Design review of a minibinder against a Bacillota ATP-cone domain

A tyrosine near the start of a helix was the most distinctive residue of the site on the target, an ATP-cone domain-containing protein from Bacillota. Several binder side chains gathered around it, and a nearby target loop carried two consecutive arginines. All structures and binding effects described here were predicted by computation, and none was measured at the bench.

Target sequence: MLKVVKRRGNIVDFNPDKIRTSVANSAADANVYLNERELELIANEVQKIISDVRGPDGTTSSYEIRGVVVRVLKNMGYKDIARLFYEGKQA

Starting sequence of the 90-residue minibinder: DKYSIETLIERTFDLVLWYQMKLDIGNYSKENRKKAEEALKFLKDLYKILKKNENKKIPKKIKKEISKVLDEAYDSGEELFGVKYPEEIF

Predicted complex (target, then binder):
């Protein structure tokens, strides 16, 4: 199973739900509705790409995931969402 | 293991990506941009050193010192770029 290294060095499990939530938030900022099926496809493709690069038990990081999400969104034609995700709004 | 060479490598790469992305899209003072560019160069050099030595035994004291340097780079990035590192997103 994929792992994610956090800023202080803690290792957590890769969680596709966080990708779905983050993408949905960026889509809302772009006034685009993505249904659950679309969000699942995006998250699954991100996980697949990282697994191909790192191996099924590999370790990744937050900014590597962000870059892959942007690429997946662009490839699927969600350019406005990809741009907003790339810019990374902070609350 | 928080201090493993693998973990240190991945944290360093994460910082390289973060600093590069912020420098690519942000507007910063000349001083802050210069400081961030110097930090990015240091982080890229550190990544190369860690990768070159990833199969070697490194003293735990040295790995802890590197971890502290990485902690400082995350904190400095927040100050230089005026944003919080997005811990909760992934």
């Amino acid at each position: 199973m994929l792992k994610v290294v956090k800023r202080r060095g803690n290792i957590v499990d890769f969680n596709p739900d966080k990708i779905r939530t983050s993408v949905a938030n960026s889509a809302a900022d772009a006034n685009v509705y993505l249904n659950e099926r679309e969000l699942e496809l995006i998250a699954n493709e991100v996980q697949k790409i990282i697994s191909d690069v790192r191996g099924p038990d590999g370790t990744t990081s937050s900014y590597e995931i962000r870059g892959v999400v942007v690429r997946v969104l662009k490839n699927m034609g969600y350019k406005d969402i990809a741009r907003l995700f790339y810019e990374g709004k902070q609350a | 293991d928080k201090y493993s060479i693998e973990t240190l490598i991945e944290r360093t790469f994460d910082l390289v990506l973060w600093y590069q992305m912020k420098l690519d899209i942000g507007n910063y003072s000349k001083e802050n941009r210069k400081k961030a560019e110097e930090a990015l160069k240091f982080l890229k050099d550190l990544y190369k050193i860690l990768k070159k030595n990833e199969n070697k035994k490194i003293p735990k004291k040295i790995k802890k010192e590197i971890s502290k340097v990485l902690d400082e780079a995350y904190d400095s990035g927040e100050e230089l770029f005026g944003v919080k590192y997005p811990e909760e997103i992934f």

The tyrosine was target Y63, and the arginines were target R7 and R8. The binder met them with its first helix, third helix and C-terminal loop. Each mutant was made from and compared with the working design, meaning the best one so far, which at first was the starting sequence.

Y85G, in the binder's C-terminal loop, had a strongly negative predicted effect. The tyrosine had rested against target R7 and Y63, and with glycine the binder could not be placed on the target with confidence. Losing the ring and loosening the backbone may both have contributed.

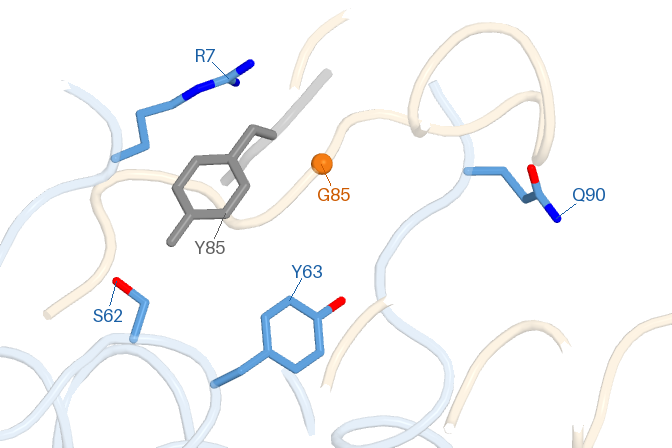
Y85G beside target R7, S62, Y63 and Q90, with the old side chain in gray, the new one in orange and target residues in blue. Each close-up shows one of several predicted models, with close polar atoms joined by dashes; a bond that most other predictions lack is treated as absent in the text.

The predicted effect of R11D, in the first helix, was also strongly negative. The arginine had lain against target V5, R8 and G9 and hydrogen-bonded to the backbone of R7. The mutant gave no reliable complex. Although aspartate complements that loop's charge, it probably lacked the reach and hydrogen-bond donors needed there.

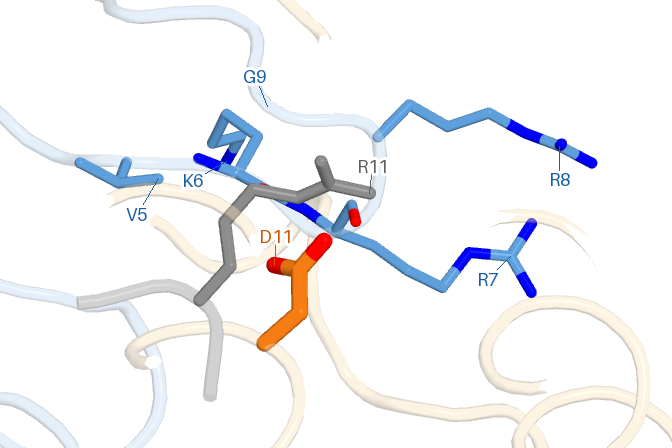
R11D with target V5, K6, R7, R8 and G9.

Farther along that helix, I25M left predicted binding about the same. Methionine touched target Y86 and E87 as isoleucine had, suggesting that either nonpolar shape fitted. The substitution was not kept.

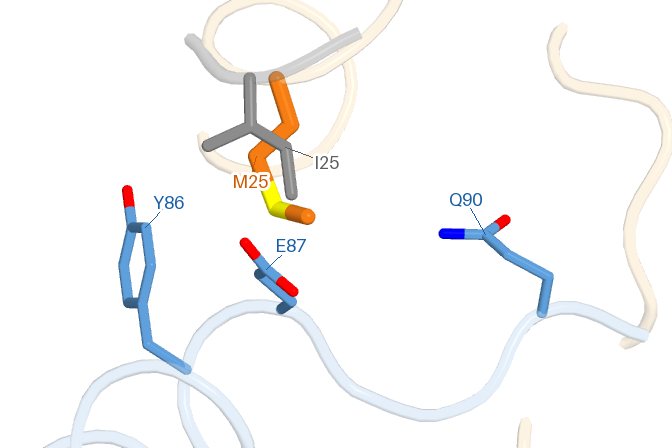
I25M near target Y86, E87 and Q90.

Pairing R11H with K84Q had a large negative predicted effect. Binder K84, in the terminal loop, had made no consistent target contact, and the mutant had no dependable binding position. Histidine's shorter reach at position 11 was the likelier cause, given R11D, though the two substitutions were not separated.

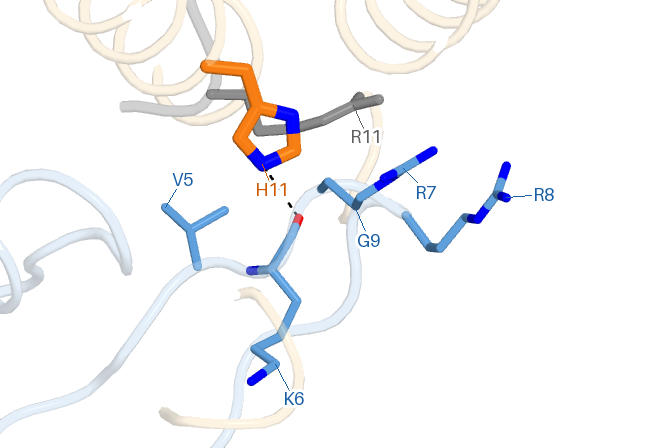
R11H beside target V5 through G9.

For I89E, near the binder's C-terminus, the predicted effect was strongly positive. Isoleucine had only grazed target K18, S22 and R66. Glutamate formed a salt bridge with R66 and sat against S22, making a hydrogen bond to it. Binder F90 also gained contact with S22, while losing its backbone hydrogen bond to target K6. A carboxylate appeared to suit this polar, basic patch much better than a hydrocarbon, and the mutant became the working design.

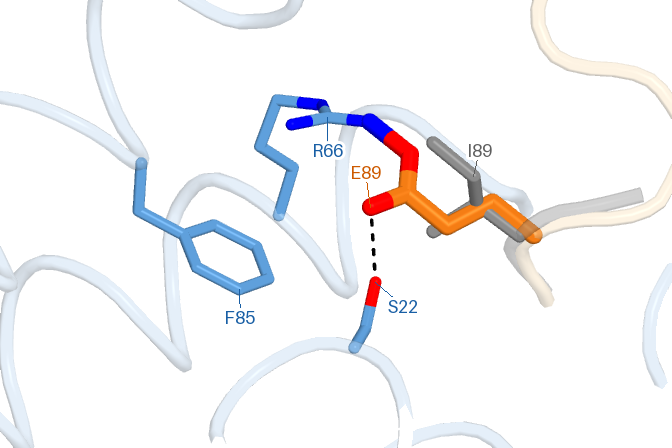
I89E with target S22, R66 and F85.

E78T, in the third helix, had a negative predicted effect. Glutamate had formed a salt bridge with target R7, which the short, neutral threonine scarcely reached. A new hydrogen bond from binder K22 to the backbone of target E87 apparently did not compensate.

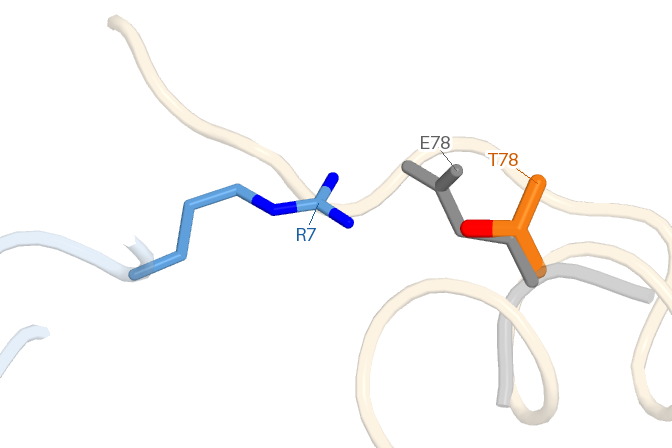
E78T and target R7.

Together, D14N and Y85I produced a strongly negative predicted effect. In the first helix, asparagine kept the aspartate's hydrogen bonds to target S61 and the backbone of S62 and Y63. Isoleucine at 85 still touched target R7 but exchanged Y63 for A91, and binder D75 lost its salt bridge to R7. The missing ring offered one explanation, but removing the charge at 14 could also have mattered.

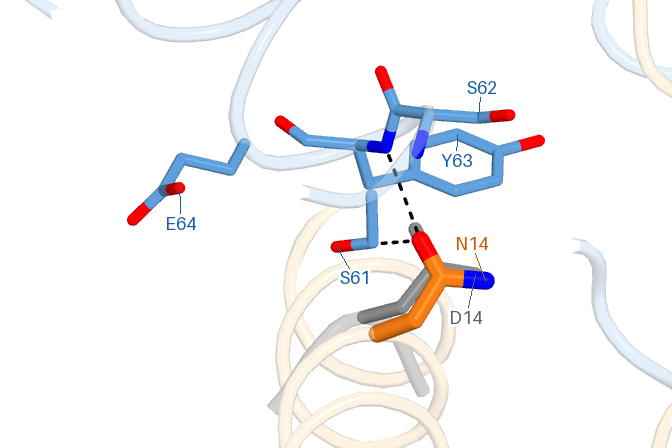
D14N beside target S61, S62, Y63 and E64.

The charge reversal E6R, early in the first helix, was predicted to be neutral in effect. Glutamate had merely brushed target T59, and arginine found no lasting partner, as might be expected at the rim of an interface. The working design retained E6.

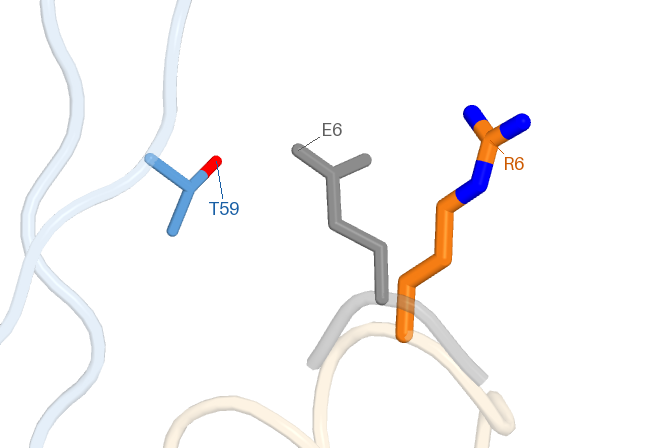
E6R and target T59.

The predicted effect of E10Q with Y74W was negative. Glutamine in the first helix gave up a salt bridge to target R54, but replaced a close approach of like charges with a hydrogen bond to target E64. Tryptophan in the third helix leaned on target R7 as tyrosine had. Elsewhere, binder D75 lost its salt bridge to R7, binder P86 left target Y63, and binder E87 lost its backbone hydrogen bond to target K6. The larger ring may have disturbed its neighbours, but neither substitution was tested alone.

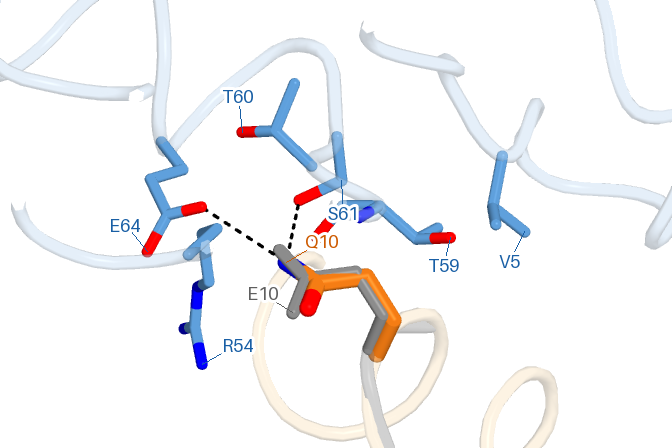
E10Q among target V5, R54, T59, T60, S61 and E64.

In the terminal loop, P86Y made no appreciable difference to predicted binding. Proline had touched target Y63, whereas tyrosine lay against target K89. Binder E87 and E89 gained contacts while F90 lost one with target S22. The exchange seemed roughly even and was not carried forward.

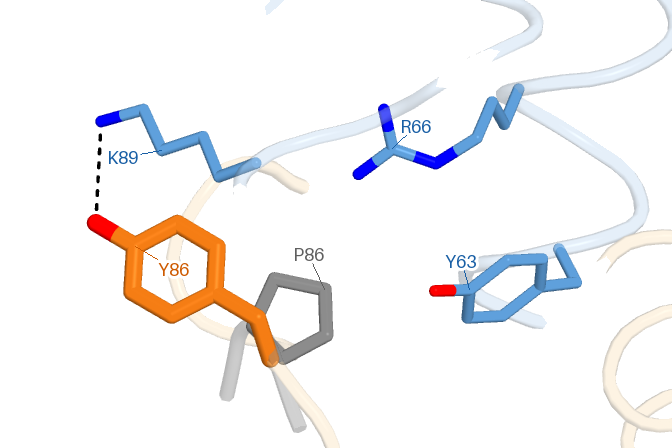
P86Y with target Y63, R66 and K89.

E10T had a positive predicted effect. Threonine stayed against target V5, T59, T60 and S61, and binder T7 gained contact with V5. The glutamate's salt bridge to target R54 and hydrogen bonds to S61 disappeared, but so did its negative charge beside target E64. Relief of that repulsion, together with a compact fit, may have outweighed the losses. Glutamine had removed the charge too, but it was longer and had come with Y74W. E10T joined I89E in the working design.

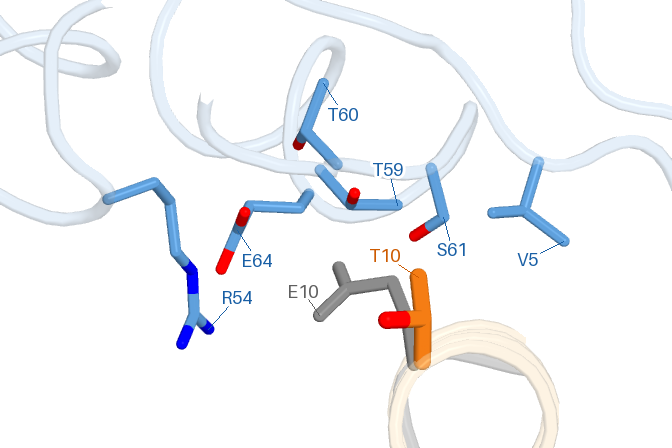
E10T among target V5, R54, T59, T60, S61 and E64.

With L17D, in the middle of the first helix, the predicted effect was negative. Leucine had covered parts of target Y63 and E64, and aspartate kept only the Y63 contact. Placing a carboxylate near E64, where a nonpolar group had been, was probably unfavorable.

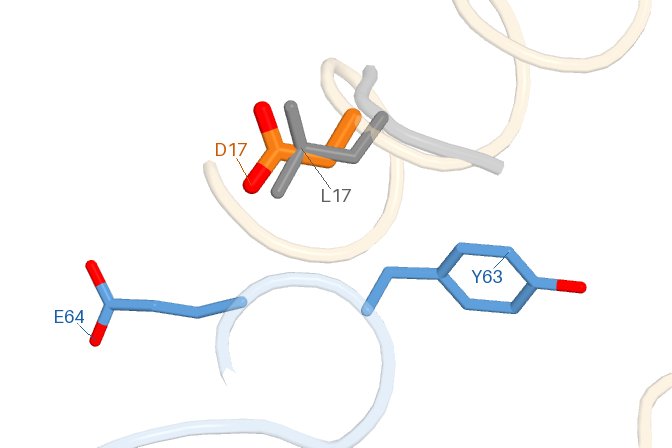
L17D beside target Y63 and E64.

A mutant combining D14M and I25K showed a large negative predicted effect. It yielded no trustworthy complex to inspect. Methionine could not have reproduced the aspartate's hydrogen bonds to target S61 and the backbone of S62 and Y63, at the start of a helix where a carboxylate is generally well suited. That was a plausible cause, although lysine near target Y86 and E87 may have contributed.

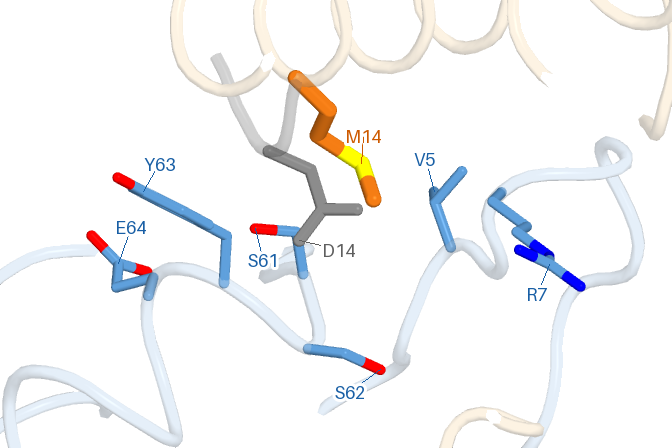
D14M with target V5, R7 and S61 through E64.

The predicted effect of Y85D was negative. Aspartate made only glancing contact with target R7 and Y63, both of which the tyrosine had covered, and neighbouring binder P86 also lost Y63. An acidic group near R7 seemed a poor substitute for the ring's broad surface, consistent with the earlier mutants at this position.

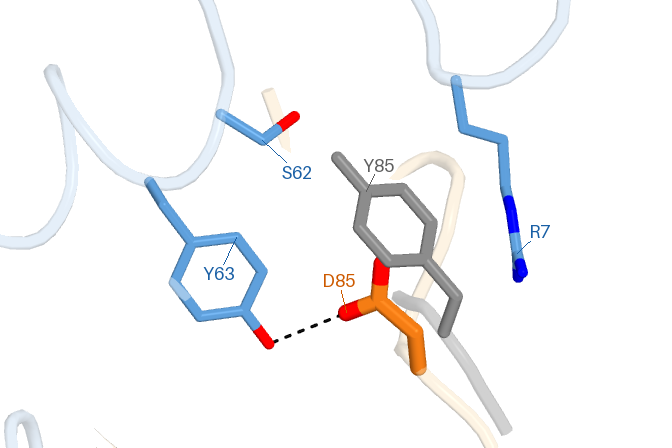
Y85D near target R7, S62 and Y63.

F13M and F90Y, made together, had a negative predicted effect. Binder F13, in the first helix, had hardly reached target R54 and E64, and methionine held no regular contact. The terminal F90 had nestled among target I19, S22, S62, I65, R66 and F85. Tyrosine lost S22 and R66, and binder E89 lost its hydrogen bond to S22. The added hydroxyl may have shifted the ring in this partly nonpolar pocket, though F13M could not be excluded as a cause.

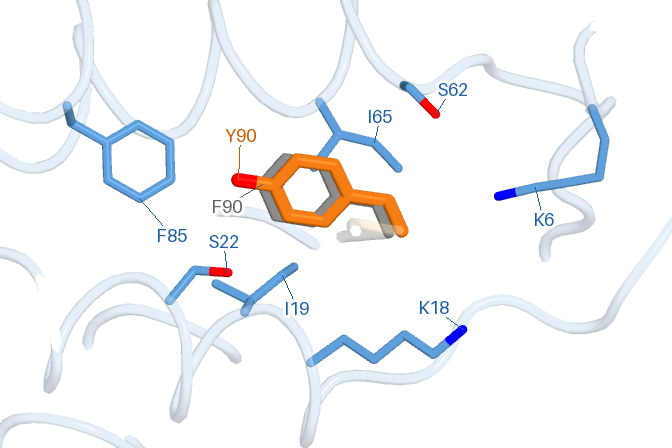
F90Y among target K6, K18, I19, S22, S62, I65 and F85.

Predicted binding was essentially unchanged by L17V. Valine kept target Y63 and lost E64, which binder F13 now touched. Since aspartate had lost the same contact and fared worse, nonpolar character seemed to matter more here than length. Leucine stayed in the working design.

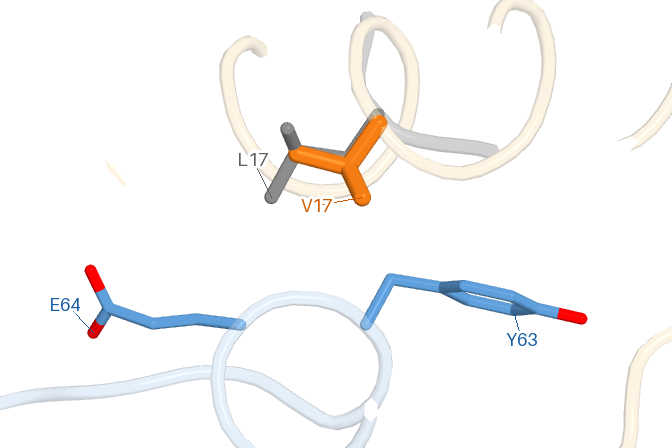
L17V beside target Y63 and E64.

E78Q likewise had a neutral predicted effect and was not kept. Glutamine replaced the salt bridge to target R7 with a hydrogen bond, and binder D75 lost its own bridge to R7. Set against E78T, this suggested that reaching the arginine with a polar group counted for more than carrying a charge.

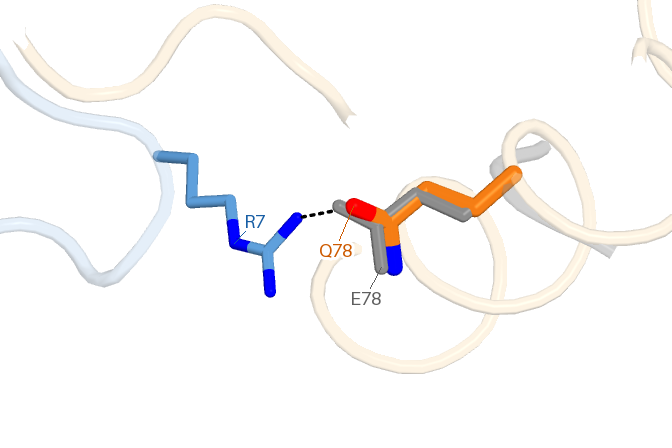
E78Q and target R7.

For the first-helix pair W18Y and K22I, the predicted effect was negative. Tryptophan had both touched and hydrogen-bonded to target Y63, and tyrosine kept the contact without the bond. Lysine had skimmed target Y63 and E87, while isoleucine made no persistent contact. Binder M21 also lost target R66, among other shifts. The lost bond to Y63 may have mattered, but the cost could not be assigned to either substitution.

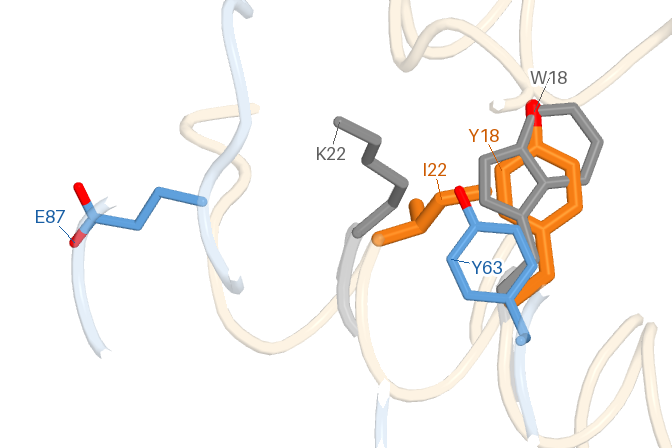
W18Y and K22I with target Y63 and E87.

Combining I25T with E87D in the binder gave a positive predicted effect. Threonine kept the contacts with target Y86 and E87. In the terminal loop, aspartate retained the backbone hydrogen bond to target K6 and the contact with R7, and added packing against K6 and a hydrogen bond to the R7 backbone. Binder K22 gained hydrogen bonds to the backbone of target E87 and K89, and binder D24 settled against target Y86. Contacts grew near both substitutions, so neither could take sole credit, and both entered the working design.

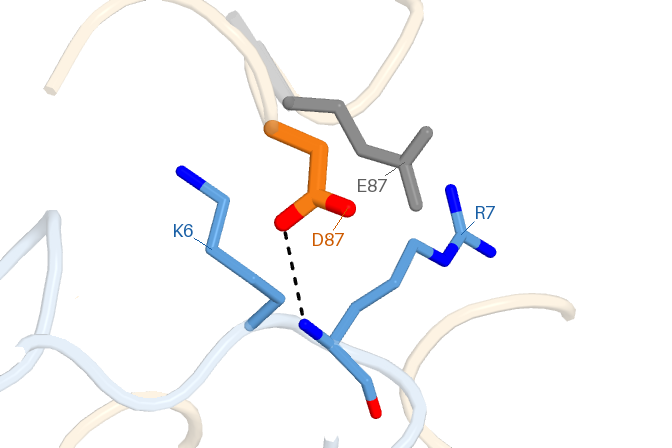
E87D beside target K6 and R7.

That mutant was the best design overall, carrying E10T, I25T, E87D and I89E. Its predicted binding was far better than that of the starting design, and its interface was modelled with confidence.

Final sequence: DKYSIETLITRTFDLVLWYQMKLDTGNYSKENRKKAEEALKFLKDLYKILKKNENKKIPKKIKKEISKVLDEAYDSGEELFGVKYPDEEF

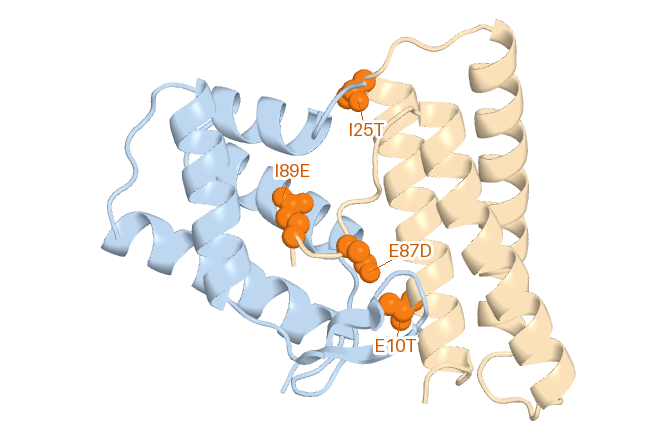
The whole final complex, with the target in pale blue, the binder in pale orange and side chains that differ from the start as orange spheres.

Along the binder's first helix, the predictions favored arginine at 11 against the target's R7 to G9 loop, a small neutral threonine at 10, and leucine or valine at 17. Aspartate at 14, bonded to target S61 through Y63, and tryptophan at 18 against Y63 also looked worth keeping, although that evidence came from paired substitutions. In the third helix, the favored design met target R7 and R8 with acidic residues at 71, 75 and 78, with glutamine an acceptable alternative at 78.

In the terminal loop, the predictions favored tyrosine at 85 across target R7 and Y63, and glutamate at 89 facing target S22 and R66. Paired substitutions also supported phenylalanine at 90, and aspartate at 87 together with threonine at 25. Binder positions 6 and 86 tolerated the changes tried. The predictions argued against shortening the side chains at 11 or 78, removing the ring at 85, and placing negative charge close to target E64.